Variants of a minibinder against a Rerduovirus tail assembly chaperone

The target was the tail assembly chaperone of Rerduovirus, or possibly one domain of it.

Target sequence: MSNTYSLDQLRADLDKEFAPVVIRVDGEDLVLRNVLRCGETERNAVLDLLAEFESDEDSAEDAEAVKRSLEVIREVLTVIVKDGKGKKLVDALDGDAALTMSVFSKWQAEAQVGEA

Starting binder sequence: NLFKPKYEYKVEEIDTEETLKIILTVKGKGFVVIGSVTINKKTGTAKFSVDEEVYDPSVKLEVFVVIIKVFLRLLYFYLLYLKAN

Co-folded model of the target and the binder:
């Protein structure tokens, strides 16, 4: 019995199983990948960003804390968007805190729904 | 540590053969934020949840910051799990 598979079909299967979040910007669909569809280098980059954030002993003052948290979110989004398009997404968010958090929350929630 | 001493902070782990669940509770004056990540050990996928209760509306900006920090810390735990496994 042959175990021959089309690579394109396997990619399509993974896209269904680990559905990305798609954000349309200026008519272009920007694909926010599930962390399991990112490469190991990209996952390690996110981990390093979060490790620096975790070890930071900076002020917990509300305005500064919001600023730092949003910067880390922007950096994470920059890494996980497919085809190097993260900058386009972050530029389109234009520093809007609520919009940035909304996009991040969609990425976390959609990627994990029904798959644990 | 993302949470300064002014908050009551608690981490709980529920570790079974099938899943690892990490629960992060942050309690401050006038609010509680409870987040969790449940990791499927077979697939490595995860489900995130963050809920809040706000008793004092004057702390809404502070709660927003805590929610963000809870999300980021749970993501950090998940990525550590993925790297180790």
């Amino acid at each position: 019995m042959s175990n021959t598979y089309s690579l394109d079909q396997l990619r399509a299967d993974l896209d269904k199983e680990f559905a990305p979040v798609v954000i349309r910007v200026d008519g272009e669909d920007l694909v926010l990948r599930n962390v399991l569809r990112c490469g190991e280098t990209e996952r390690n980059a996110v981990l390093d960003l979060l490790a620096e954030f975790e070890s930071d002993e900076d002020s917990a003052e509300d305005a500064e804390a919001v600023k730092r948290s949003l910067e880390v979110i922007r950096e994470v989004l920059t890494v996980i968007v497919k085809d190097g398009k993260g900058k386009k997404l972050v530029d389109a968010l234009d520093g809007d805190a609520a919009l940035t958090m909304s996009v991040f929350s969609k990425w976390q929630a959609e990627a994990q729904v029904g798959e644990a | 540590n993302l949470f300064k001493p002014k908050y009551e902070y608690k981490v709980e782990e529920i570790d079974t053969e099938e899943t690892l669940k990490i629960i992060l509770t942050v309690k401050g004056k006038g609010f509680v934020v409870i987040g969790s990540v449940t990791i499927n050990k077979k697939t490595g996928t995860a489900k995130f949840s963050v809920d809040e209760e706000v008793y004092d509306p004057s702390v809404k900006l502070e709660v927003f910051v805590v929610i963000i920090k809870v999300f980021l810390r749970l993501l950090y735990f998940y990525l550590l799990y993925l790297k180790a496994n």

All structures and outcomes here are model predictions, and experiments might show otherwise.

1. With I68V, the candidate ranked alongside the starting design in predicted binding. The binder's Ile68 had rested against target Ser69, Ile73 and Met101, whereas the shorter valine kept only Ile73. New contacts elsewhere, including a backbone hydrogen bond from binder Phe48 to target Ala111, may have compensated. The starting sequence remained the working design.

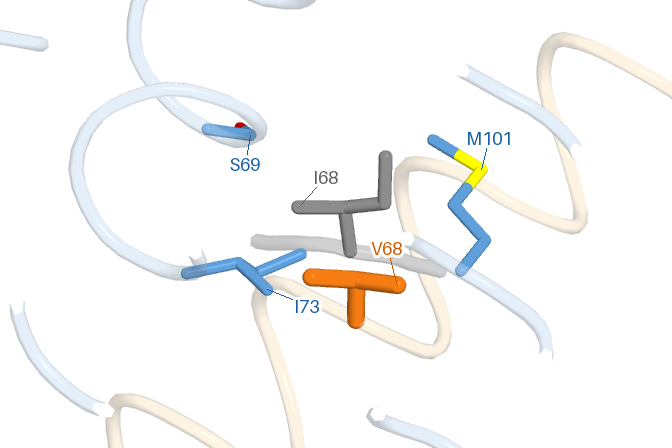
I68V beside target Ser69, Ile73 and Met101, with the old side chain gray, the new one orange and target residues blue. Throughout, dashed lines are the polar contacts of just the one model drawn; a bond that most other predictions lack is treated as absent in the text.

2. The computed verdict on I68S+L75H was reduced binding. In the binder's helix, Ser68 only grazed the target, and His75 kept target Trp107 but lost Leu50. Placing polar groups against a largely nonpolar surface was probably costly, although neither change was tested alone.

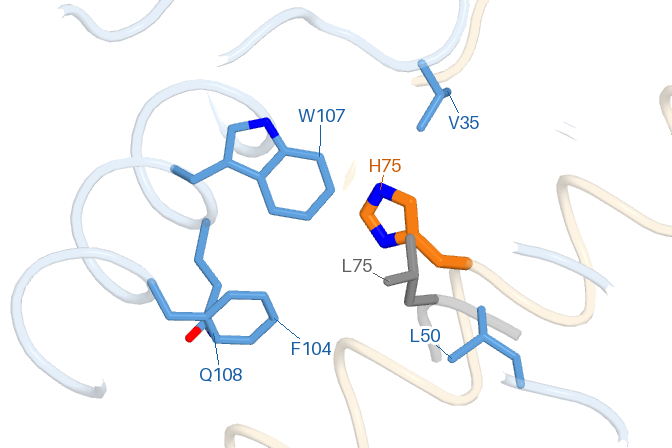
L75H with target Leu50, Phe104 and Trp107.

3. When the binder carried L2F+Y76N, its predicted affinity fell. Phe2, in a binder loop, met target Phe53 and Glu54 as leucine had. The helix residue Tyr76 had covered target Leu47, Leu50, Ala51 and Glu54, while asparagine reached only Leu50. A small polar amide may suit that leucine-rich patch poorly, but L2F could also have contributed.

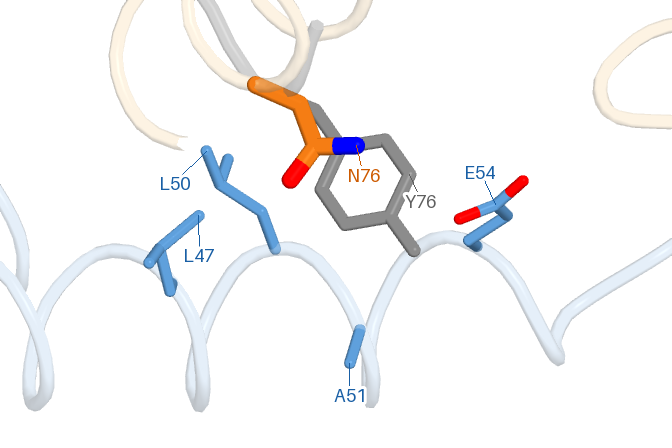
Y76N with target Leu47, Leu50, Ala51 and Glu54.

4. With L79Y, the candidate ranked far below the working design in predicted binding. Leu79, late in the binder's helix, had lain against target Val46 and Leu47. Tyrosine retained both and added Val35 and Arg43, so lost contacts did not explain the drop. The site may accommodate a bulky, hydroxyl-bearing ring poorly.

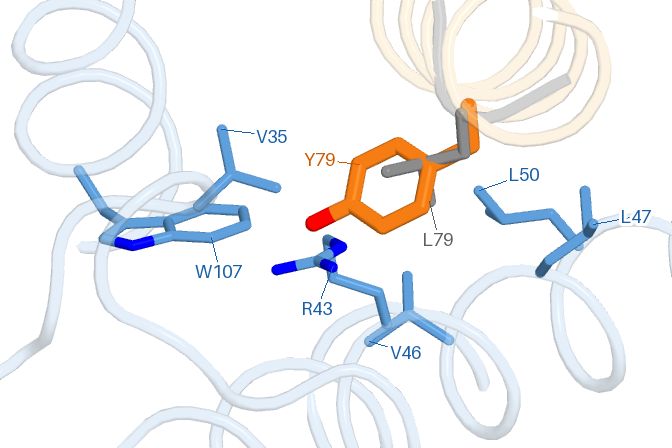
L79Y among target Val35, Arg43, Val46 and Leu47.

5. The modelled verdict on F71R was improved binding. Phe71 in the binder's helix had touched target Met101 and Phe104. Arginine preserved those contacts and added hydrogen bonds to target Ser105 and Gln108. Its aliphatic stem apparently stood in for the ring while its tip reached polar neighbors. This candidate became the working design.

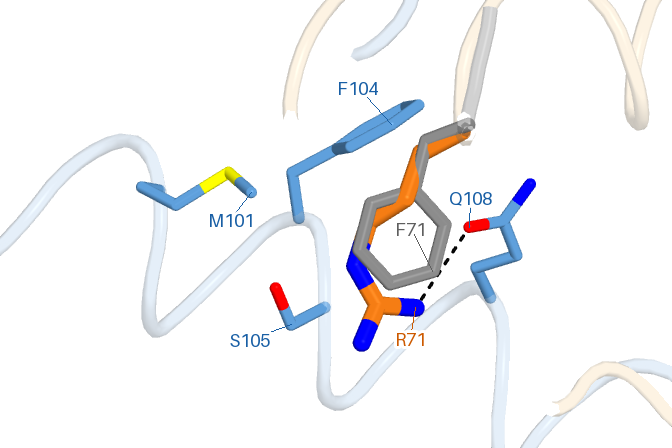
F71R with target Met101, Phe104, Ser105 and Gln108.

6. When the binder carried K4I+R73P+Y76T, its expected affinity dropped. The salt bridges from binder Lys4 to target Glu57 and from binder Arg73 to target Glu54 disappeared. The binder's Thr76 hydrogen-bonded to target Glu54 but gave up tyrosine's nonpolar contacts. Proline can also strain a helix, so several causes were plausible.

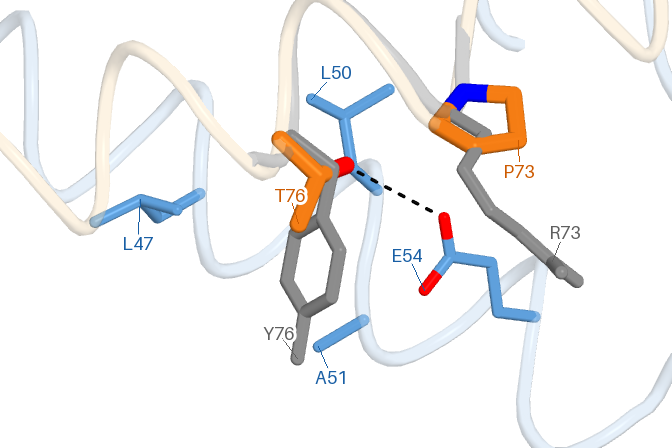
Y76T+R73P near target Leu47, Leu50 and Glu54.

7. With R71D+L72V+Y76F, predicted binding ranked far below that of the working design. Binder Asp71 held only target Gln108, losing Met101, Phe104 and Ser105. Valine at binder position 72 no longer reached the target's Leu50 or Val72, while binder Phe76 kept tyrosine's partners. The shortened side chains at 71 and 72 were the likelier causes.

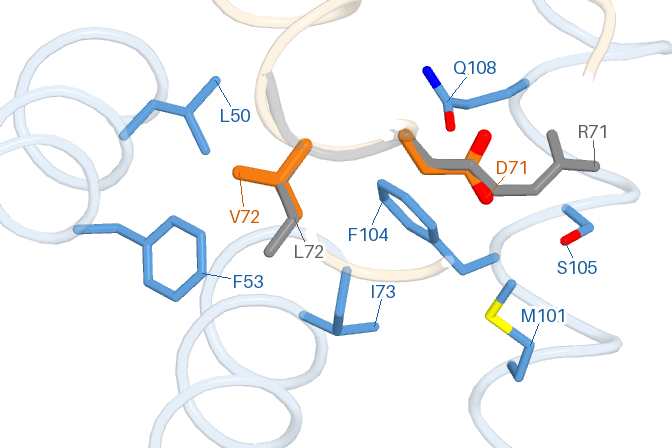
L72V+R71D with target Leu50, Phe53, Phe104 and Gln108.

8. The computed verdict on F48D+Y76F was weaker binding. Phe48, on a binder strand, had leaned on target Gln108 and Gln112, and aspartate retained only Gln108. Binder Phe76 again preserved tyrosine's contacts. Trading the strand's aromatic surface for a charge probably hurt, though a role for the missing tyrosine hydroxyl was not excluded.

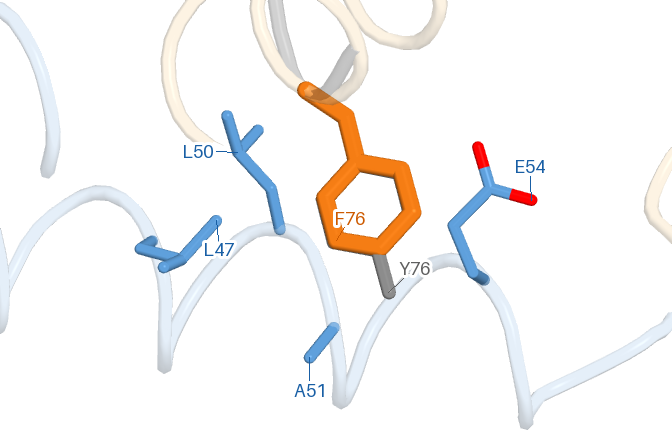
Y76F with target Leu47, Leu50, Ala51 and Glu54.

9. When the binder carried L2F+A46I+L80M, its predicted affinity fell sharply. Binder Phe2 lost target Phe53 and only brushed Glu54 and Asp56. Binder Ile46 kept the backbone hydrogen bond to target Gln112, although neighboring Thr45 lost target Val113. Binder Met80 still met target Leu47. These modest differences did not fully account for so large a decline.

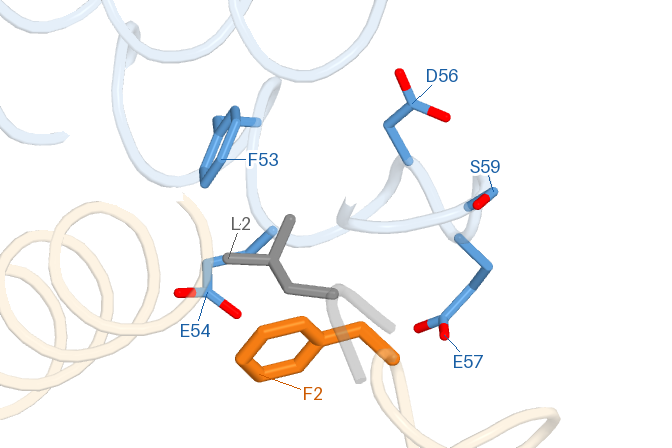
L2F near target Phe53, Glu54 and Asp56.

10. With Y76M, the candidate ranked level with the working design in modelled binding and was not kept. Methionine retained only target Leu50 from tyrosine's footprint, and binder Leu79 gained target Arg43. Asparagine had made the same contact in candidate 3, which suggested that nonpolar character at position 76 might matter more than breadth of contact.

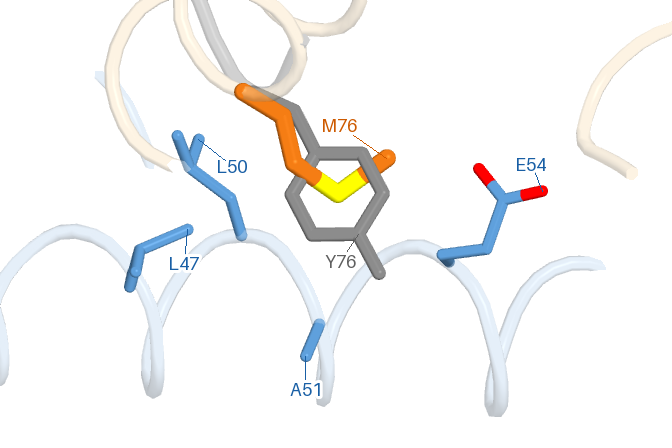
Y76M with target Leu47, Leu50, Ala51 and Glu54.

11. The predicted verdict on V65S+I68A was improved binding. Both binder helix residues shrank: Ser65 merely skimmed target Val66 and its neighbors, and Ala68 kept target Met101 but released Ser69 and Ile73. Meanwhile binder Phe64 gained target Val66 and Ala98, and binder Arg71 lost target Met101. Smaller side chains may have let the helix seat more favorably. Both changes were carried forward.

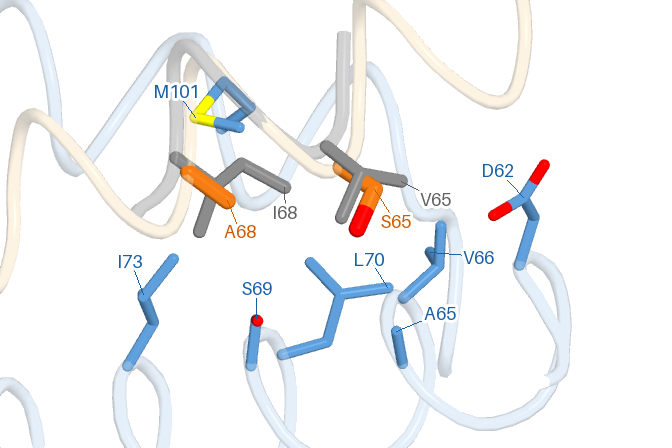
I68A+V65S with target Val66, Ser69, Ile73 and Met101.

12. When the binder carried K6H, its expected affinity held steady. Lys6, in a binder loop, had made only glancing contact with target Asp62, and histidine made no lasting contact, so there was apparently little to lose. The working design kept lysine.

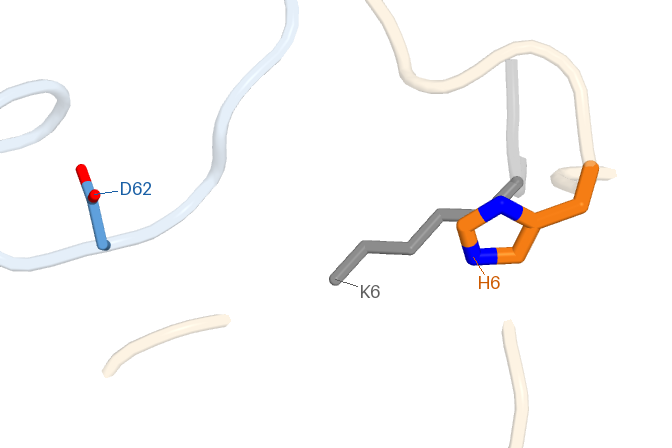
K6H and target Asp62.

13. With K47Q+I67Y+A68M, predicted binding was comparable to that of the working design, which was retained. Binder Tyr67 settled against target Met101, and binder Met68 added target Val66, Ser69 and Leu70. However, binder Gln47 lost target Gln112 and binder Phe64 lost target Ala98. The gains and losses may have cancelled.

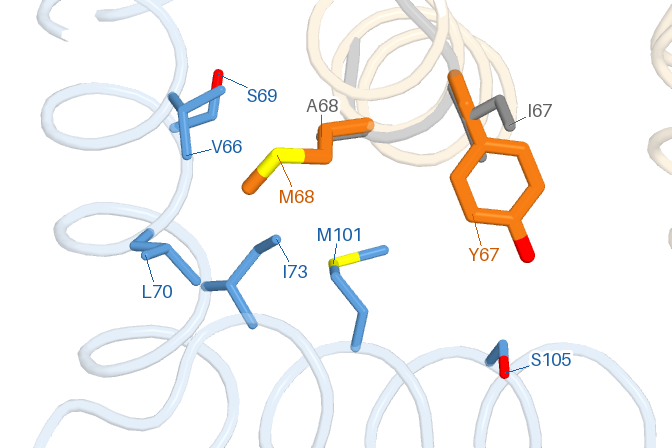
A68M+I67Y with target Val66, Ser69, Leu70 and Met101.

14. The computed verdict on E62I+S65V+R71F was reduced binding. Binder Ile62 removed a negative charge near target Asp62, and binder Val65 regained target Val66, but binder Phe71 lacked arginine's hydrogen bonds to target Gln108. The binder also shifted on the target, with its Phe48 and Phe64 losing contacts. The result agreed with the earlier preference for arginine at 71, without isolating it.

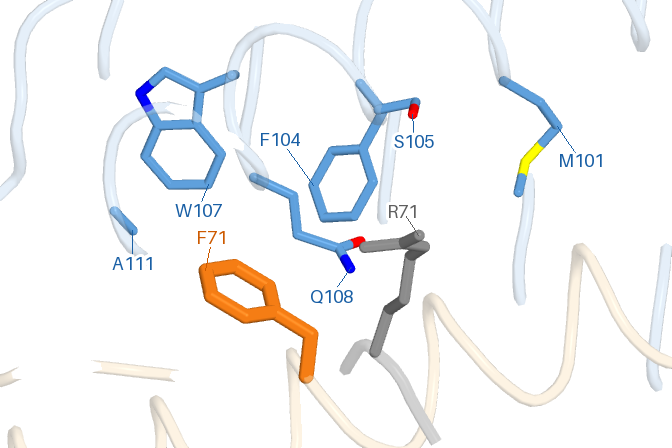
R71F with target Phe104, Trp107, Gln108 and Ala111.

15. When the binder carried T45L+K47R, its modelled affinity stayed about the same. On the binder strand, Leu45 kept target Phe18 and added Leu36, while arginine at 47 touched target Gln112 more lightly than lysine had. These positions appeared tolerant, or the effects offset each other. Neither change was kept.

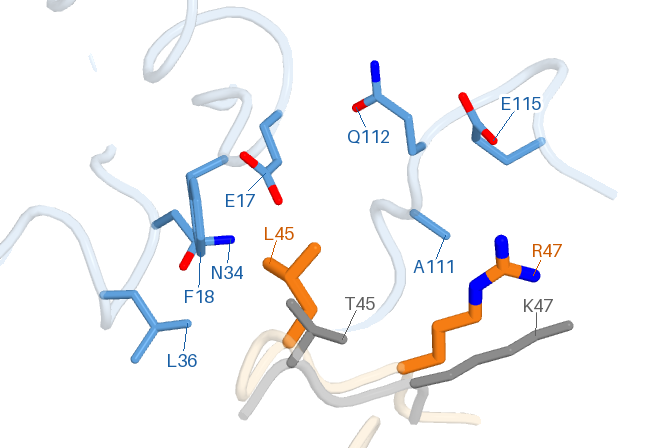
T45L+K47R near target Phe18, Leu36 and Gln112.

16. With L2Y+R71Y+L75R, the candidate ranked below the working design in predicted binding. Binder Tyr2 added a hydrogen bond to the backbone of target Glu54. Binder Arg75 lost target Phe104 but formed a hydrogen bond to Gln108 and a salt bridge to Glu110. Binder Tyr71 kept only the backbone hydrogen bond with target Gln108. Losing arginine's side-chain bond there, and placing a charge beside target Leu50 and Trp107, may have outweighed the gains.

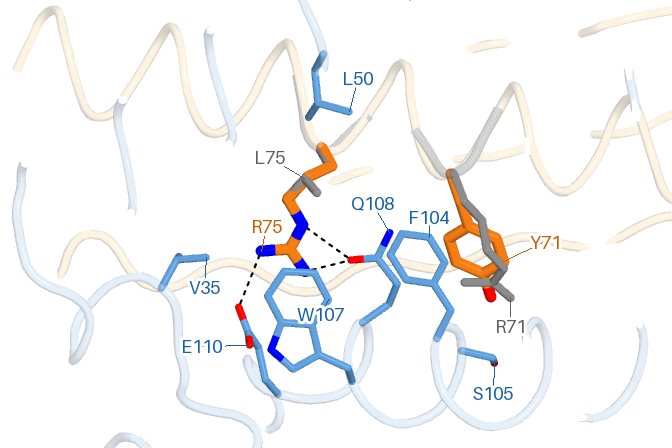
L75R+R71Y with target Leu50, Trp107, Gln108 and Glu110.

17. The predicted verdict on L61A+R73K was essentially unchanged binding. Binder Ala61 gave up leucine's contacts with target Ala63 and Val66, while binder Lys73 preserved the salt bridge to target Glu54. Either basic residue seemed adequate at 73, and the packing at 61 seemed dispensable. The working design stood.

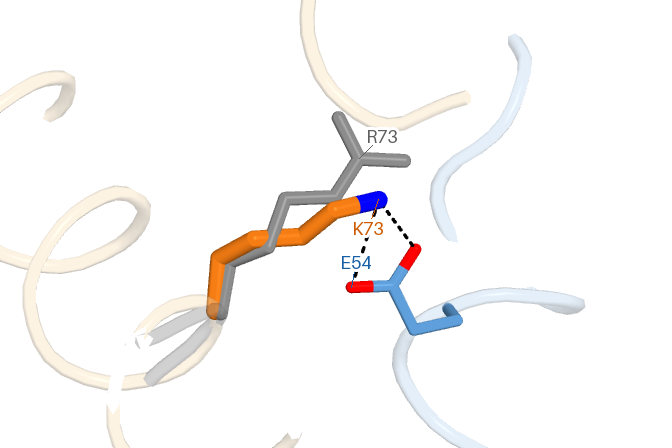
R73K and target Glu54.

18. When the binder carried V11E+R71K+L72I, its predicted affinity rose. Binder strand position 11 had no stable target contact before or after. Binder Lys71 kept target Phe104 and Gln108, picked up Met101, and made its side-chain hydrogen bond to Ser105 instead of Gln108. Binder Ile72 retained target Phe53, Ser69 and Ile73 but lost Leu50, Val72 and Phe104. Lysine's fit was a plausible explanation, though no change was isolated. All were carried forward.

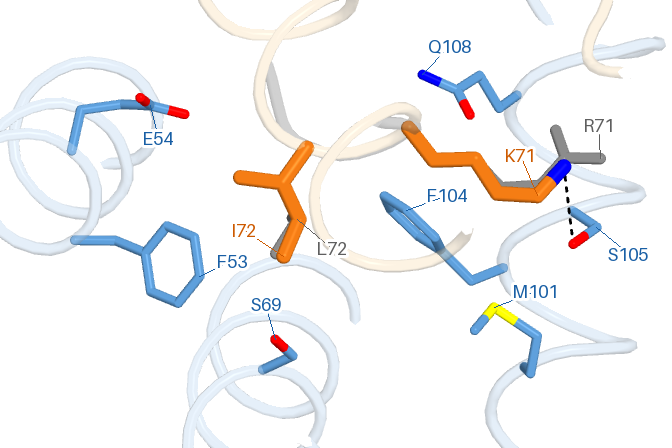
L72I+R71K with target Phe53, Ser69, Met101 and Ser105.

Candidate 18 was the best design overall. It differed from the start by V11E+V65S+I68A+F71K+L72I, ranked far above it in predicted binding, and had a confidently modelled interface.

Final binder sequence: NLFKPKYEYKEEEIDTEETLKIILTVKGKGFVVIGSVTINKKTGTAKFSVDEEVYDPSVKLEVFSVIAKVKIRLLYFYLLYLKAN

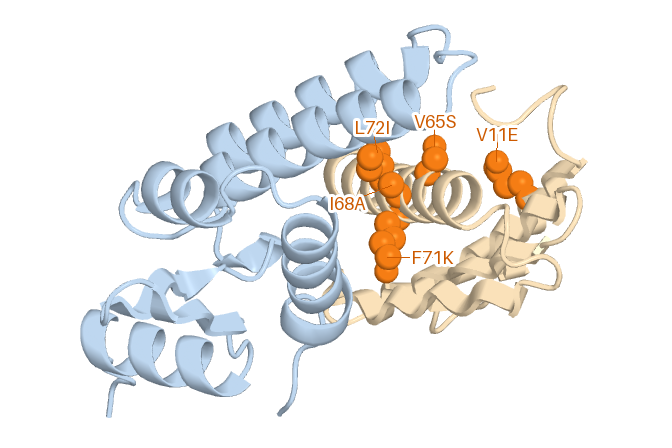
The final complex, with the target pale blue, the binder pale orange and side chains that differ from the start as orange spheres.

Overall, the predictions favored a binder helix with a mainly nonpolar face. Binder Phe64 lay against target Val66 and Met101, Ile72 against target Phe53 and Ile73, and Leu75 against target Leu50, Phe104 and Trp107. Tyrosine or methionine at binder position 76 covered target Leu50, and leucine at 79 fitted target Val46 and Leu47. Small residues were favored as a pair at 65 and 68, although 68 also tolerated larger nonpolar ones.

The clearest single gain came at binder position 71, where the predictions favored a long, basic side chain able to lie along target Phe104 and hydrogen-bond to Ser105 or Gln108. A basic residue at 73 paired with target Glu54. Outside the helix, the better designs kept binder Leu2 on target Phe53, and binder Ala46 and Phe48 beside target Gln112.

The predictions argued most directly against tyrosine at binder position 79. Combined changes also cast doubt on polar residues at 75, short polar residues at 76, aspartate at 48 or 71, valine at 72, proline at 73 and aromatic residues at 2. Side chains matched to the local shape and polarity appeared to be favored over those that simply touched more of the target.